# A nanobody against a mycobacterial glutaredoxin, substitution by substitution

The starting design was a 119-residue nanobody that sat against its target, a glutaredoxin family protein from Mycobacteriales, using both its CDR loops and one face of its framework.

Target sequence: MFPFRTSRSRKAPQAHASPGSSPDQPSGGHAVTLLTRASCGSCARVLEQIRPVVDGAGATLEVVDVESPSAFPGAAAEFGDRVPVVLVDGAEFACWEVDNEDLAAALGAAK

Starting nanobody: QVQLVESGGGLVQAGGSLRLSCTASGRTLSDYNVAWFRQAPGKEREFLATVSPRRGRTYYMDSVKGRFTISRDKGKNTVYLQMDSLKPEDTAVYYCTAVRFGPRVEQYWGQGTQVTVSS

A model of the two together, with the target as the first chain:
Amino acid sequence: MFPFRTSRSRKAPQAHASPGSSPDQPSGGHAVTLLTRASCGSCARVLEQIRPVVDGAGATLEVVDVESPSAFPGAAAEFGDRVPVVLVDGAEFACWEVDNEDLAAALGAAK
Amino acid sequence: QVQLVESGGGLVQAGGSLRLSCTASGRTLSDYNVAWFRQAPGKEREFLATVSPRRGRTYYMDSVKGRFTISRDKGKNTVYLQMDSLKPEDTAVYYCTAVRFGPRVEQYWGQGTQVTVSS
Repeated sequence: MFPFRTSRSRKAPQAHASPGSSPDQPSGGHAVTLLTRASCGSCARVLEQIRPVVDGAGATLEVVDVESPSAFPGAAAEFGDRVPVVLVDGAEFACWEVDNEDLAAALGAAK
Repeated sequence: QVQLVESGGGLVQAGGSLRLSCTASGRTLSDYNVAWFRQAPGKEREFLATVSPRRGRTYYMDSVKGRFTISRDKGKNTVYLQMDSLKPEDTAVYYCTAVRFGPRVEQYWGQGTQVTVSS
């Protein structure tokens, strides 16, 4: 159904059914997802805030509007009150605001 | 478990001030993201402000920035929303919520406190 996420987002969408730990994984390590909604006044600010940290860590960044017709079922009900939500490898990392030092540590920029 | 108890709502004239409190029992709020929301009749619940765990970073929506201040009192296990320069459009039920991340996300809500701003 989705390119995805499992139905409840326990982990990042599977790169092949096994989590990658090798340099052969596309672009490096972590997958960051920013969940947003149209009524979210702070979502654009958080996107611009985290983009350099995600890019600097070699991680991927995907933005998902939880109210989009293409969003996975139930996304708005589960996350809508917490947007902007940052997921790291499918696990909720932060909501409403983000500490860039904490995000950089989670993405393992020094590793 | 965490129980959140809100207080400080009431009737106030436009231009006036109120301080809302959100006091937790069961666990310290210092590990939680705490946010204030409000809901006016017939509208969606609206995020207003948040304070981060431990470091206490704050963020405000533009509609309240400069008029509302969120803060923590660690000694009382309480988060405040100081509301100044109140306007009739601030009339709503105000809710606090607390979120902690971990193996499971924990989220708790207060029951809400009514704020009514008369013109």

Every structure and every effect on binding described here was computed, not measured. Residues are numbered sequentially along each chain, rather than by an antibody scheme.

At the centre of the interface, target Trp96 lay in a pocket formed by binder Asn33, Ala35, Phe37, Phe47, Thr50, Thr97 and Val99. Nearby, Phe101 of CDR3 rested along the target strand from Glu92 to Cys95. In CDR2, Arg55 and Arg57 reached an acidic patch around target Asp99, while Tyr59 leaned on a target helix at Ser42 and Arg45. The framework added salt bridges from binder Glu44 to target Arg37 and from the binder's own Arg45 to target Asp81.

Each mutant was made from the running best, initially this design, and compared with it.

## The Trp96 pocket and its surroundings

Changing binder Asn33 to Gln, in CDR1, gave stronger predicted binding. Both amides packed against target Trp96, but with the longer side chain the nanobody settled differently. Binder Arg57 traded its salt bridge to target Asp99 for one to Glu97 and gained a hydrogen bond to target Gln49, while binder Phe37 and Glu44 let go of target Asp81 and Arg37, respectively. The benefit may have come from this repositioning. The mutant became the running best.

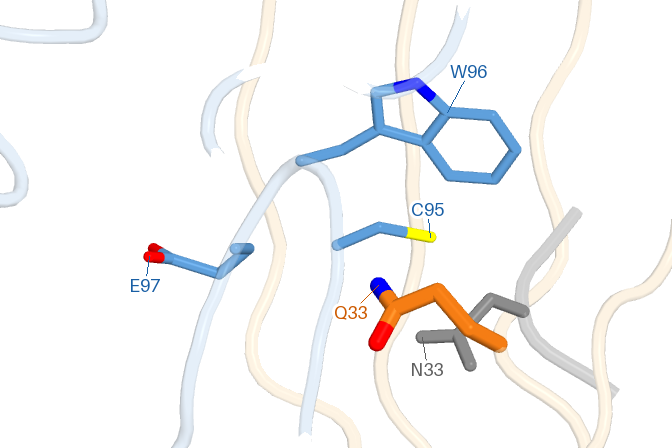
Binder Asn33 to Gln beside target Cys95, Trp96 and Glu97, with the old side chain gray, the new one orange and target residues blue. Each close-up shows one of several predicted models, with close polar atoms joined by dashes; the text counts only contacts that most of the models share.

Binder Phe101 to Leu, in CDR3, scored below the running best. Leucine still covered target Glu92, Phe93 and Ala94 but fell short of Cys95, and binder Arg57 lost its hydrogen bond to target Gln49 and its packing on Glu97. A broad, flat ring probably covered this strand better than a smaller, branched side chain could.

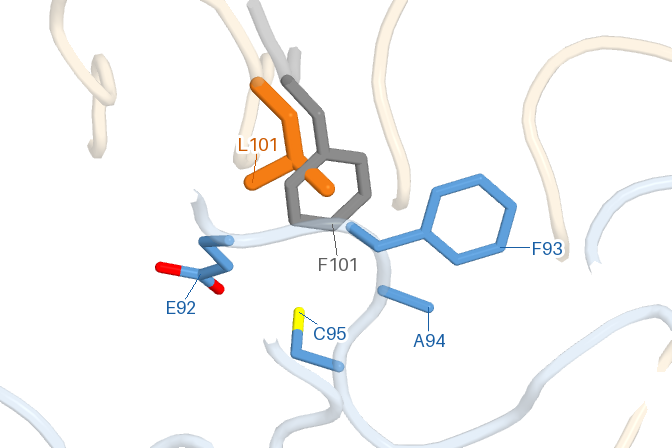
Binder Phe101 to Leu along target Glu92, Phe93, Ala94 and Cys95.

When binder Thr50 in CDR2 was changed to Leu, the modelled interface deteriorated sharply. Threonine had lined the pocket for target Trp96, whereas leucine lay against target Glu97 in a shifted pose. Binder Gln33 also left the tryptophan, hydrogen bonding to the backbone of target Cys95 instead. Leucine was probably too large for the pocket wall, and new salt bridges from binder Arg57 to target Asp99 and Glu101 did not compensate.

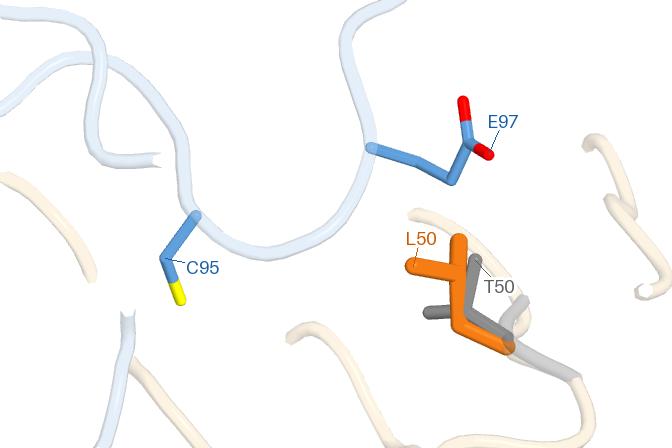
Binder Thr50 to Leu near target Cys95 and Glu97, with the old binder overlaid on the new pose.

Binder Arg55 to Tyr, also in CDR2, lowered the predicted affinity. Arginine had formed salt bridges with target Asp99, Glu101 and Asp102; tyrosine only packed against the aspartates, and binder Arg57 lost its hydrogen bond to target Gln49. The substitution changed shape as well as charge, so the missing salt bridges need not have been the cause. A stiff, bulky ring may simply have suited this polar patch poorly.

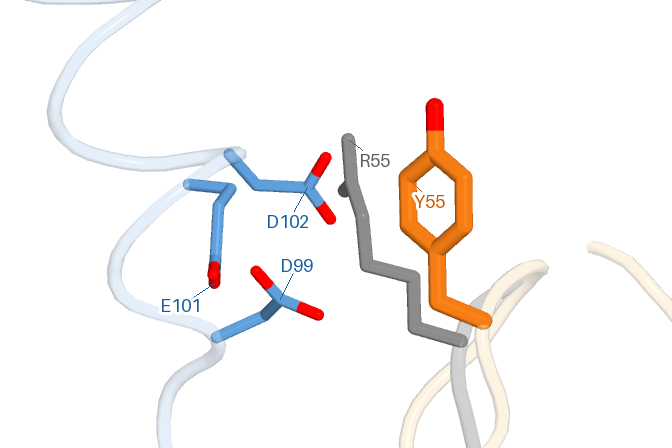
Binder Arg55 to Tyr facing target Asp99, Glu101 and Asp102.

The mutant carrying binder Ala35 to Phe, in CDR1, scored far below the running best. Alanine's methyl group had touched target Trp96. The mutant could not be placed reliably on the target, so its contacts were unknown, but the phenyl ring plausibly filled space that the tryptophan needed. A small residue can contribute by leaving room.

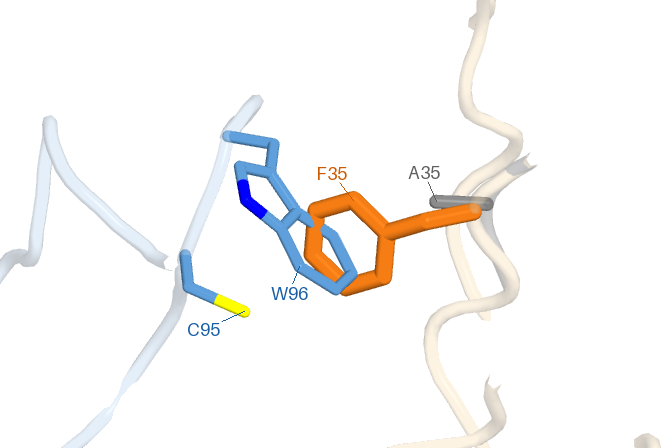
Binder Ala35 to Phe, superimposed on the earlier pose, beside target Cys95 and Trp96.

## The CDR2 and CDR3 rims

One mutant combined binder Gln33 to His, Ser52 to Ala, Tyr59 to Val and Val105 to Tyr, and its predicted binding was much weaker. Beforehand, Gln33 had packed on target Trp96, Ser52 had grazed target Glu97 and Val98, Tyr59 had covered target Ser42, Arg45 and Glu97, and Val105 had met target Glu92. With all three CDRs altered, no dependable arrangement emerged, and no single substitution could be blamed.

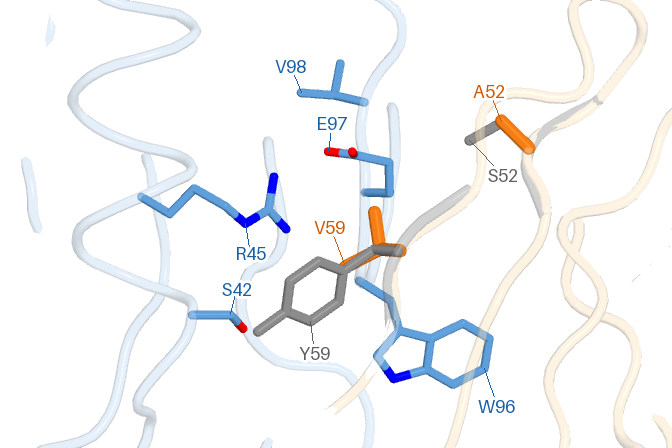
Binder Tyr59 to Val and Ser52 to Ala, superimposed on the earlier pose, with target Ser42, Arg45, Trp96, Glu97 and Val98.

Binder Arg55 to Pro and Thr58 to Asn in CDR2, together with Gly102 to Ser and Val105 to Leu in CDR3, gave a far lower predicted affinity. The pose moved, proline kept none of the arginine's contacts with the acidic patch, and residue 105 switched from target Glu92 to Arg82. Binder positions 58 and 102 had little or no contact before or after. Adding a proline or removing a glycine restricts the backbone and may have reshaped the loops, though these effects were not separated.

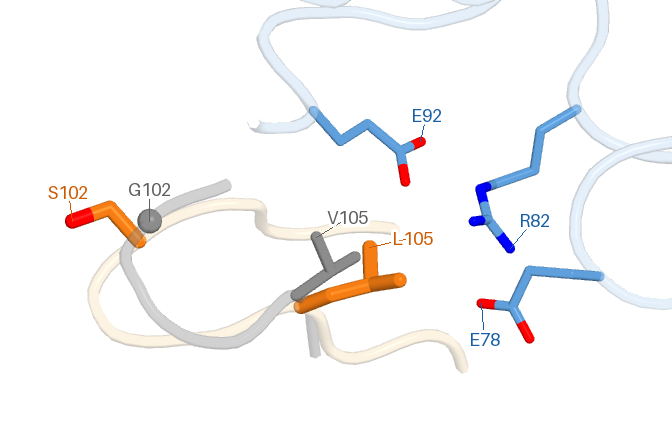
Binder Val105 to Leu and Gly102 to Ser near target Glu78, Arg82 and Glu92.

With binder Gln107 changed to Asp in CDR3, the modelled interface improved. Glutamine's hydrogen bond to target Arg82 became a salt bridge. The aspartate also paired with Arg8 and Arg10 near the target's N-terminus, and its backbone hydrogen bonded to that of Arg8. A charged side chain apparently made better use of these charged surroundings than a neutral amide had. Asp107 joined Gln33 in the running best.

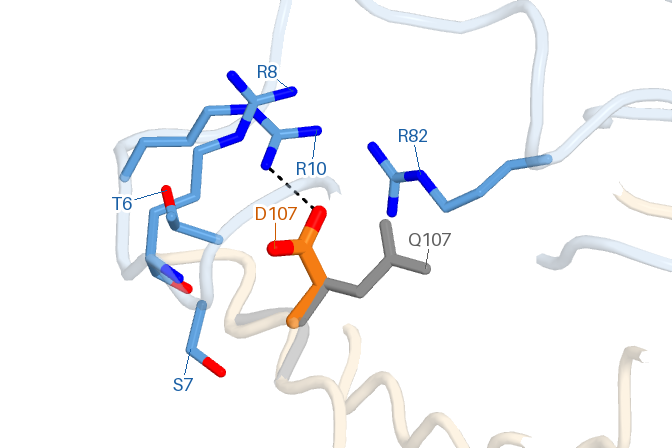
Binder Gln107 to Asp among target Arg8, Arg10 and Arg82, with the old binder overlaid on the new pose.

Binder Tyr32 to Phe, Tyr59 to His, Arg104 to Val and Tyr108 to Arg, made together, scored above the running best. Where Tyr59 had only packed, His59 hydrogen bonded to target Ser42 and Arg45, staying against Arg45 but leaving Glu97. Binder residue 32 had no persistent contact in either form, and residues 104 and 108 gave up contacts with the target's N-terminal stretch. In the framework, Glu44 regained its salt bridge to target Arg37, and Trp109 packed on target Asp81.

The histidine's hydrogen bonds offered a tempting explanation, but this mutant did not isolate them. All four substitutions were carried forward.

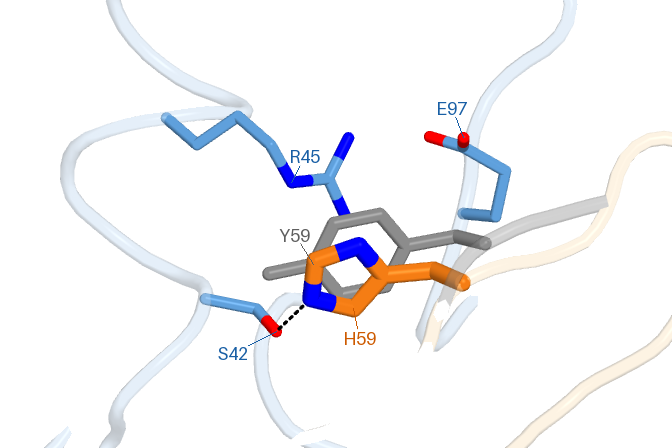
Binder Tyr59 to His beside target Ser42, Arg45 and Glu97.

## The charged edges

Binder Arg55 to Thr left the predicted affinity about the same. The short, neutral threonine only brushed target Asp99, and the salt bridges to Asp99, Glu101 and Asp102 disappeared. They evidently added little in this design. Exposed ion pairs compete with water, and the neighbouring binder Arg54 and Arg57 may have supplied enough positive charge.

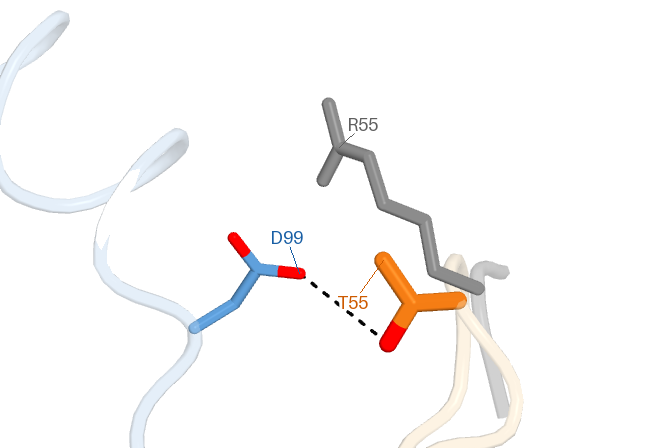
Binder Arg55 to Thr near target Asp99, with the old binder overlaid on the new pose.

Next door, binder Arg54 to Lys scored roughly level with the running best. Arginine had formed a salt bridge with target Asp102, which lysine hardly reached despite having the same charge. This pair also seemed dispensable, perhaps because binder Arg55 engaged the same aspartate. The running best kept both arginines.

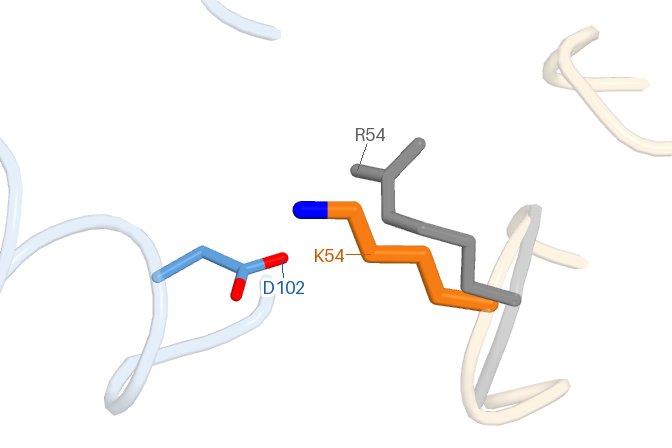
Binder Arg54 to Lys near target Asp102, with the old binder overlaid on the new pose.

Binder Asp107 to Lys, a charge reversal, made no appreciable difference to predicted binding. The salt bridge to target Arg82 gave way to a close approach of like charges, and binder Val99 lost its packing on that arginine. Lysine, however, found a partner in target Glu78. With both an acid and a base within reach, this position seemed able to use either charge. Asp107 stayed.

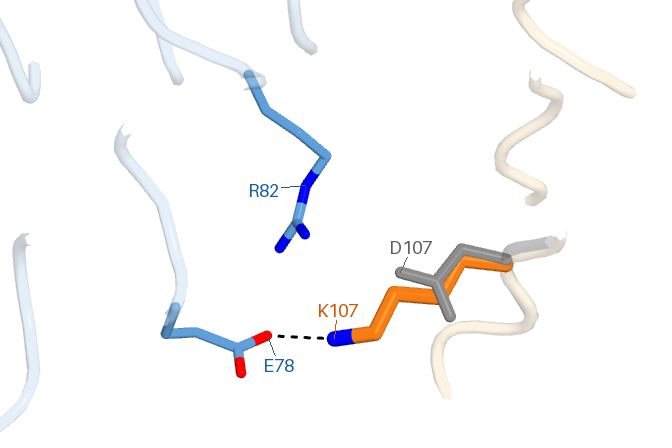
Binder Asp107 to Lys with target Glu78 and Arg82.

After binder Arg55 was changed to Lys, predicted affinity was essentially unchanged. Lysine reproduced the packing on target Asp99 and the salt bridges to Asp99, Glu101 and Asp102, although binder Arg57 stopped packing on Asp99. This fitted a position that had already tolerated threonine. The substitution was not adopted.

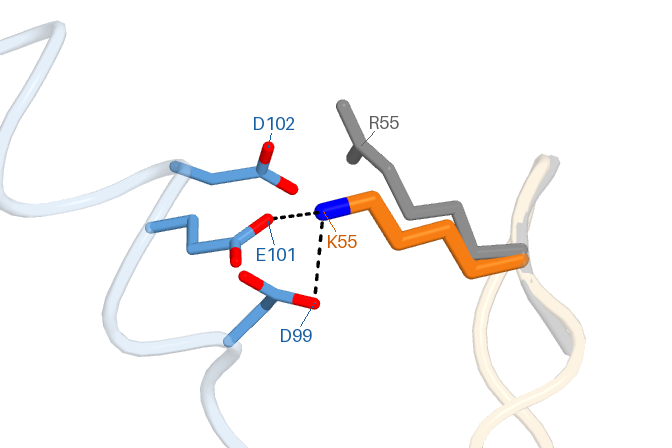
Binder Arg55 to Lys facing target Asp99, Glu101 and Asp102, with the old binder overlaid on the new pose.

## The strand, the pocket walls and the helix

Binder Phe101 to Leu, repeated in the current running best, made predicted binding much weaker. Leucine again kept target Glu92 through Ala94 and lost Cys95, and this time binder Phe37 also came away from target Asp81. The same local loss in two backgrounds strengthened the inference that the ring's reach along the strand mattered.

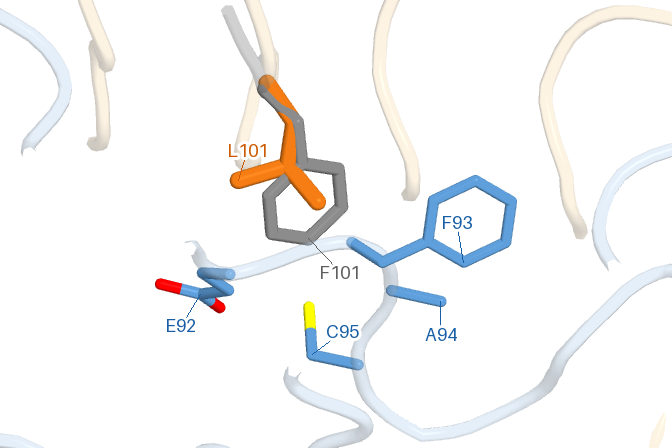
Binder Phe101 to Leu along target Glu92 to Cys95, with the old binder overlaid on the new pose.

Binder Thr50 to Val scored below the running best. Valine has nearly the shape of threonine, with a methyl in place of the hydroxyl, and it still touched target Trp96. Binder Gln33 even gained hydrogen bonds to the backbone of target Cys95 and Glu97. The contacts did not explain the decline, though both replacements tried at position 50 lacked the hydroxyl.

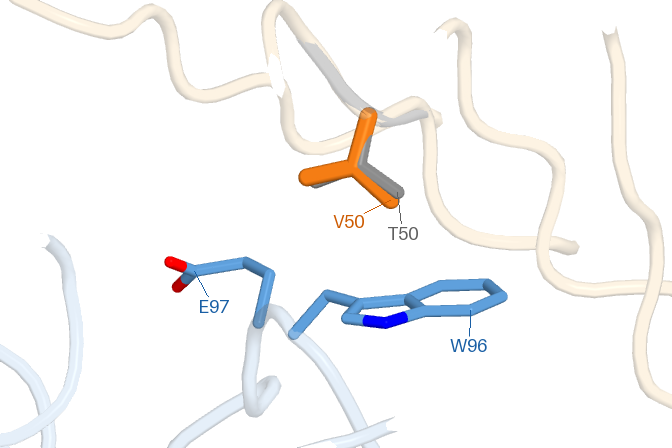
Binder Thr50 to Val beside target Trp96 and Glu97, with the old binder overlaid on the new pose.

Combining binder Ala35 to Lys, Ser52 to Asn, Arg55 to Lys and Phe101 to Val made the modelled interface deteriorate severely. The nanobody's position became too uncertain to read contacts from. Lys55 had been tolerated alone, and Ser52 had only skimmed target Glu97. Suspicion therefore fell on placing a long, charged side chain in the pocket for target Trp96 and on shrinking the residue that covered the strand, although neither substitution was tested separately.

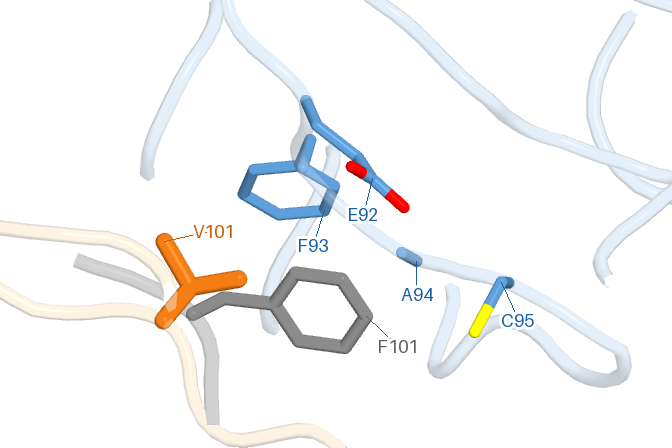
Binder Phe101 to Val, superimposed on the earlier pose, along target Glu92 to Cys95.

Binder His59 to Trp, in CDR2, lowered the predicted affinity greatly. The hydrogen bonds to target Ser42 and Arg45 vanished, and the larger ring lay on target Glu97 and Val98. Binder Thr50 slipped from target Trp96 to Glu97, while binder Phe37 and Glu44 lost target Asp81 and Arg37. A hydrogen bond from binder Asp107 to the backbone of target Arg8 did not offset this. The indole probably could not fit against the helix and disturbed the adjoining pocket.

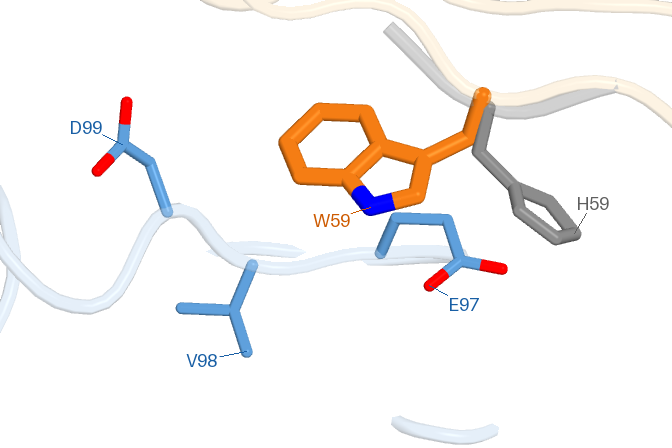
Binder His59 to Trp near target Glu97, Val98 and Asp99, with the old binder overlaid on the new pose.

Changing binder Gln33 to Met weakened predicted binding. Methionine kept the packing on target Trp96 and extended it to Cys95 and Glu97, so lost contact was not the explanation. Since glutamine had also scored above asparagine, the position may have favored that length combined with a polar tip.

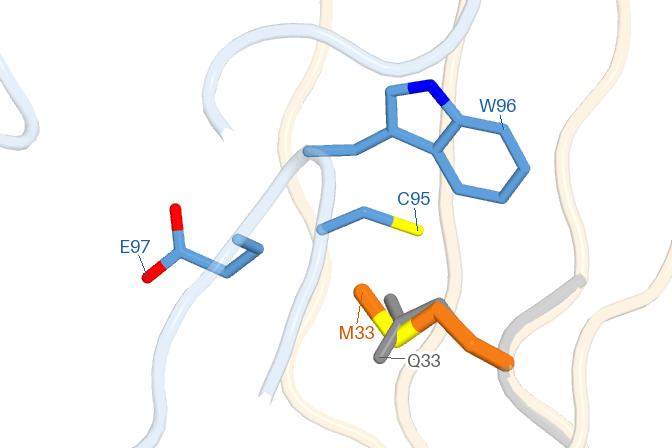
Binder Gln33 to Met beside target Cys95, Trp96 and Glu97, with the old binder overlaid on the new pose.

A mutant with binder Ala35 to Val, His59 to Tyr, Thr97 to Ile and Asp107 to Thr scored far below the running best, and it had no trustworthy placement on the target. The substitutions removed the histidine that bonded to the target helix and the aspartate that paired with target Arg82. Earlier designs had docked with Tyr59 and a neutral residue 107, however. Crowding of target Trp96 by larger side chains at binder positions 35 and 97 was thus the likelier, though unproven, cause.

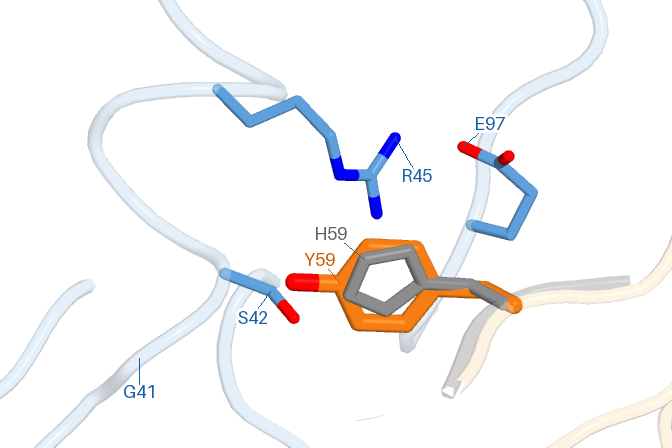
Binder His59 to Tyr, superimposed on the earlier pose, with target Gly41, Ser42, Arg45 and Glu97.

## The whole interface

The best design overall carried Tyr32 to Phe, Asn33 to Gln, Tyr59 to His, Arg104 to Val, Gln107 to Asp and Tyr108 to Arg. It scored far above the starting nanobody, and its interface was predicted with confidence.

Final nanobody: QVQLVESGGGLVQAGGSLRLSCTASGRTLSDFQVAWFRQAPGKEREFLATVSPRRGRTHYMDSVKGRFTISRDKGKNTVYLQMDSLKPEDTAVYYCTAVRFGPVVEDRWGQGTQVTVSS

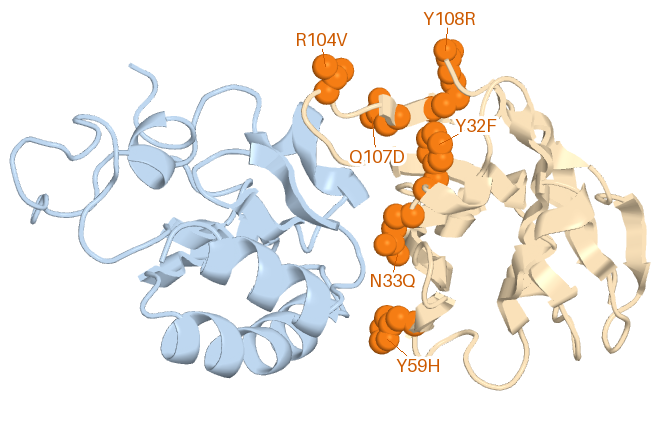
The final complex, with the target pale blue, the binder pale orange and side chains that differ from the start as orange spheres.

Above all, the predictions favored an uncrowded pocket for target Trp96, built from binder Gln33, Ala35, Phe37, Phe47, Thr50, Thr97 and Val99. They preferred glutamine at 33, a very small side chain at 35 and threonine over its hydrophobic replacements at 50. Flanking the pocket, they favored an aromatic ring at binder position 101 that covered the target strand as far as Cys95, and the best design placed a compact, hydrogen-bonding ring at binder position 59 against target Ser42 and Arg45.

The charged edges allowed more freedom. Binder position 107 accepted either charge, and the salt bridges from position 54 or 55 could be given up at little predicted cost. What the predictions disfavored was added bulk at binder positions 35 and 50, methionine at 33, tyrosine at 55, tryptophan at 59 and a smaller aliphatic side chain in place of Phe101.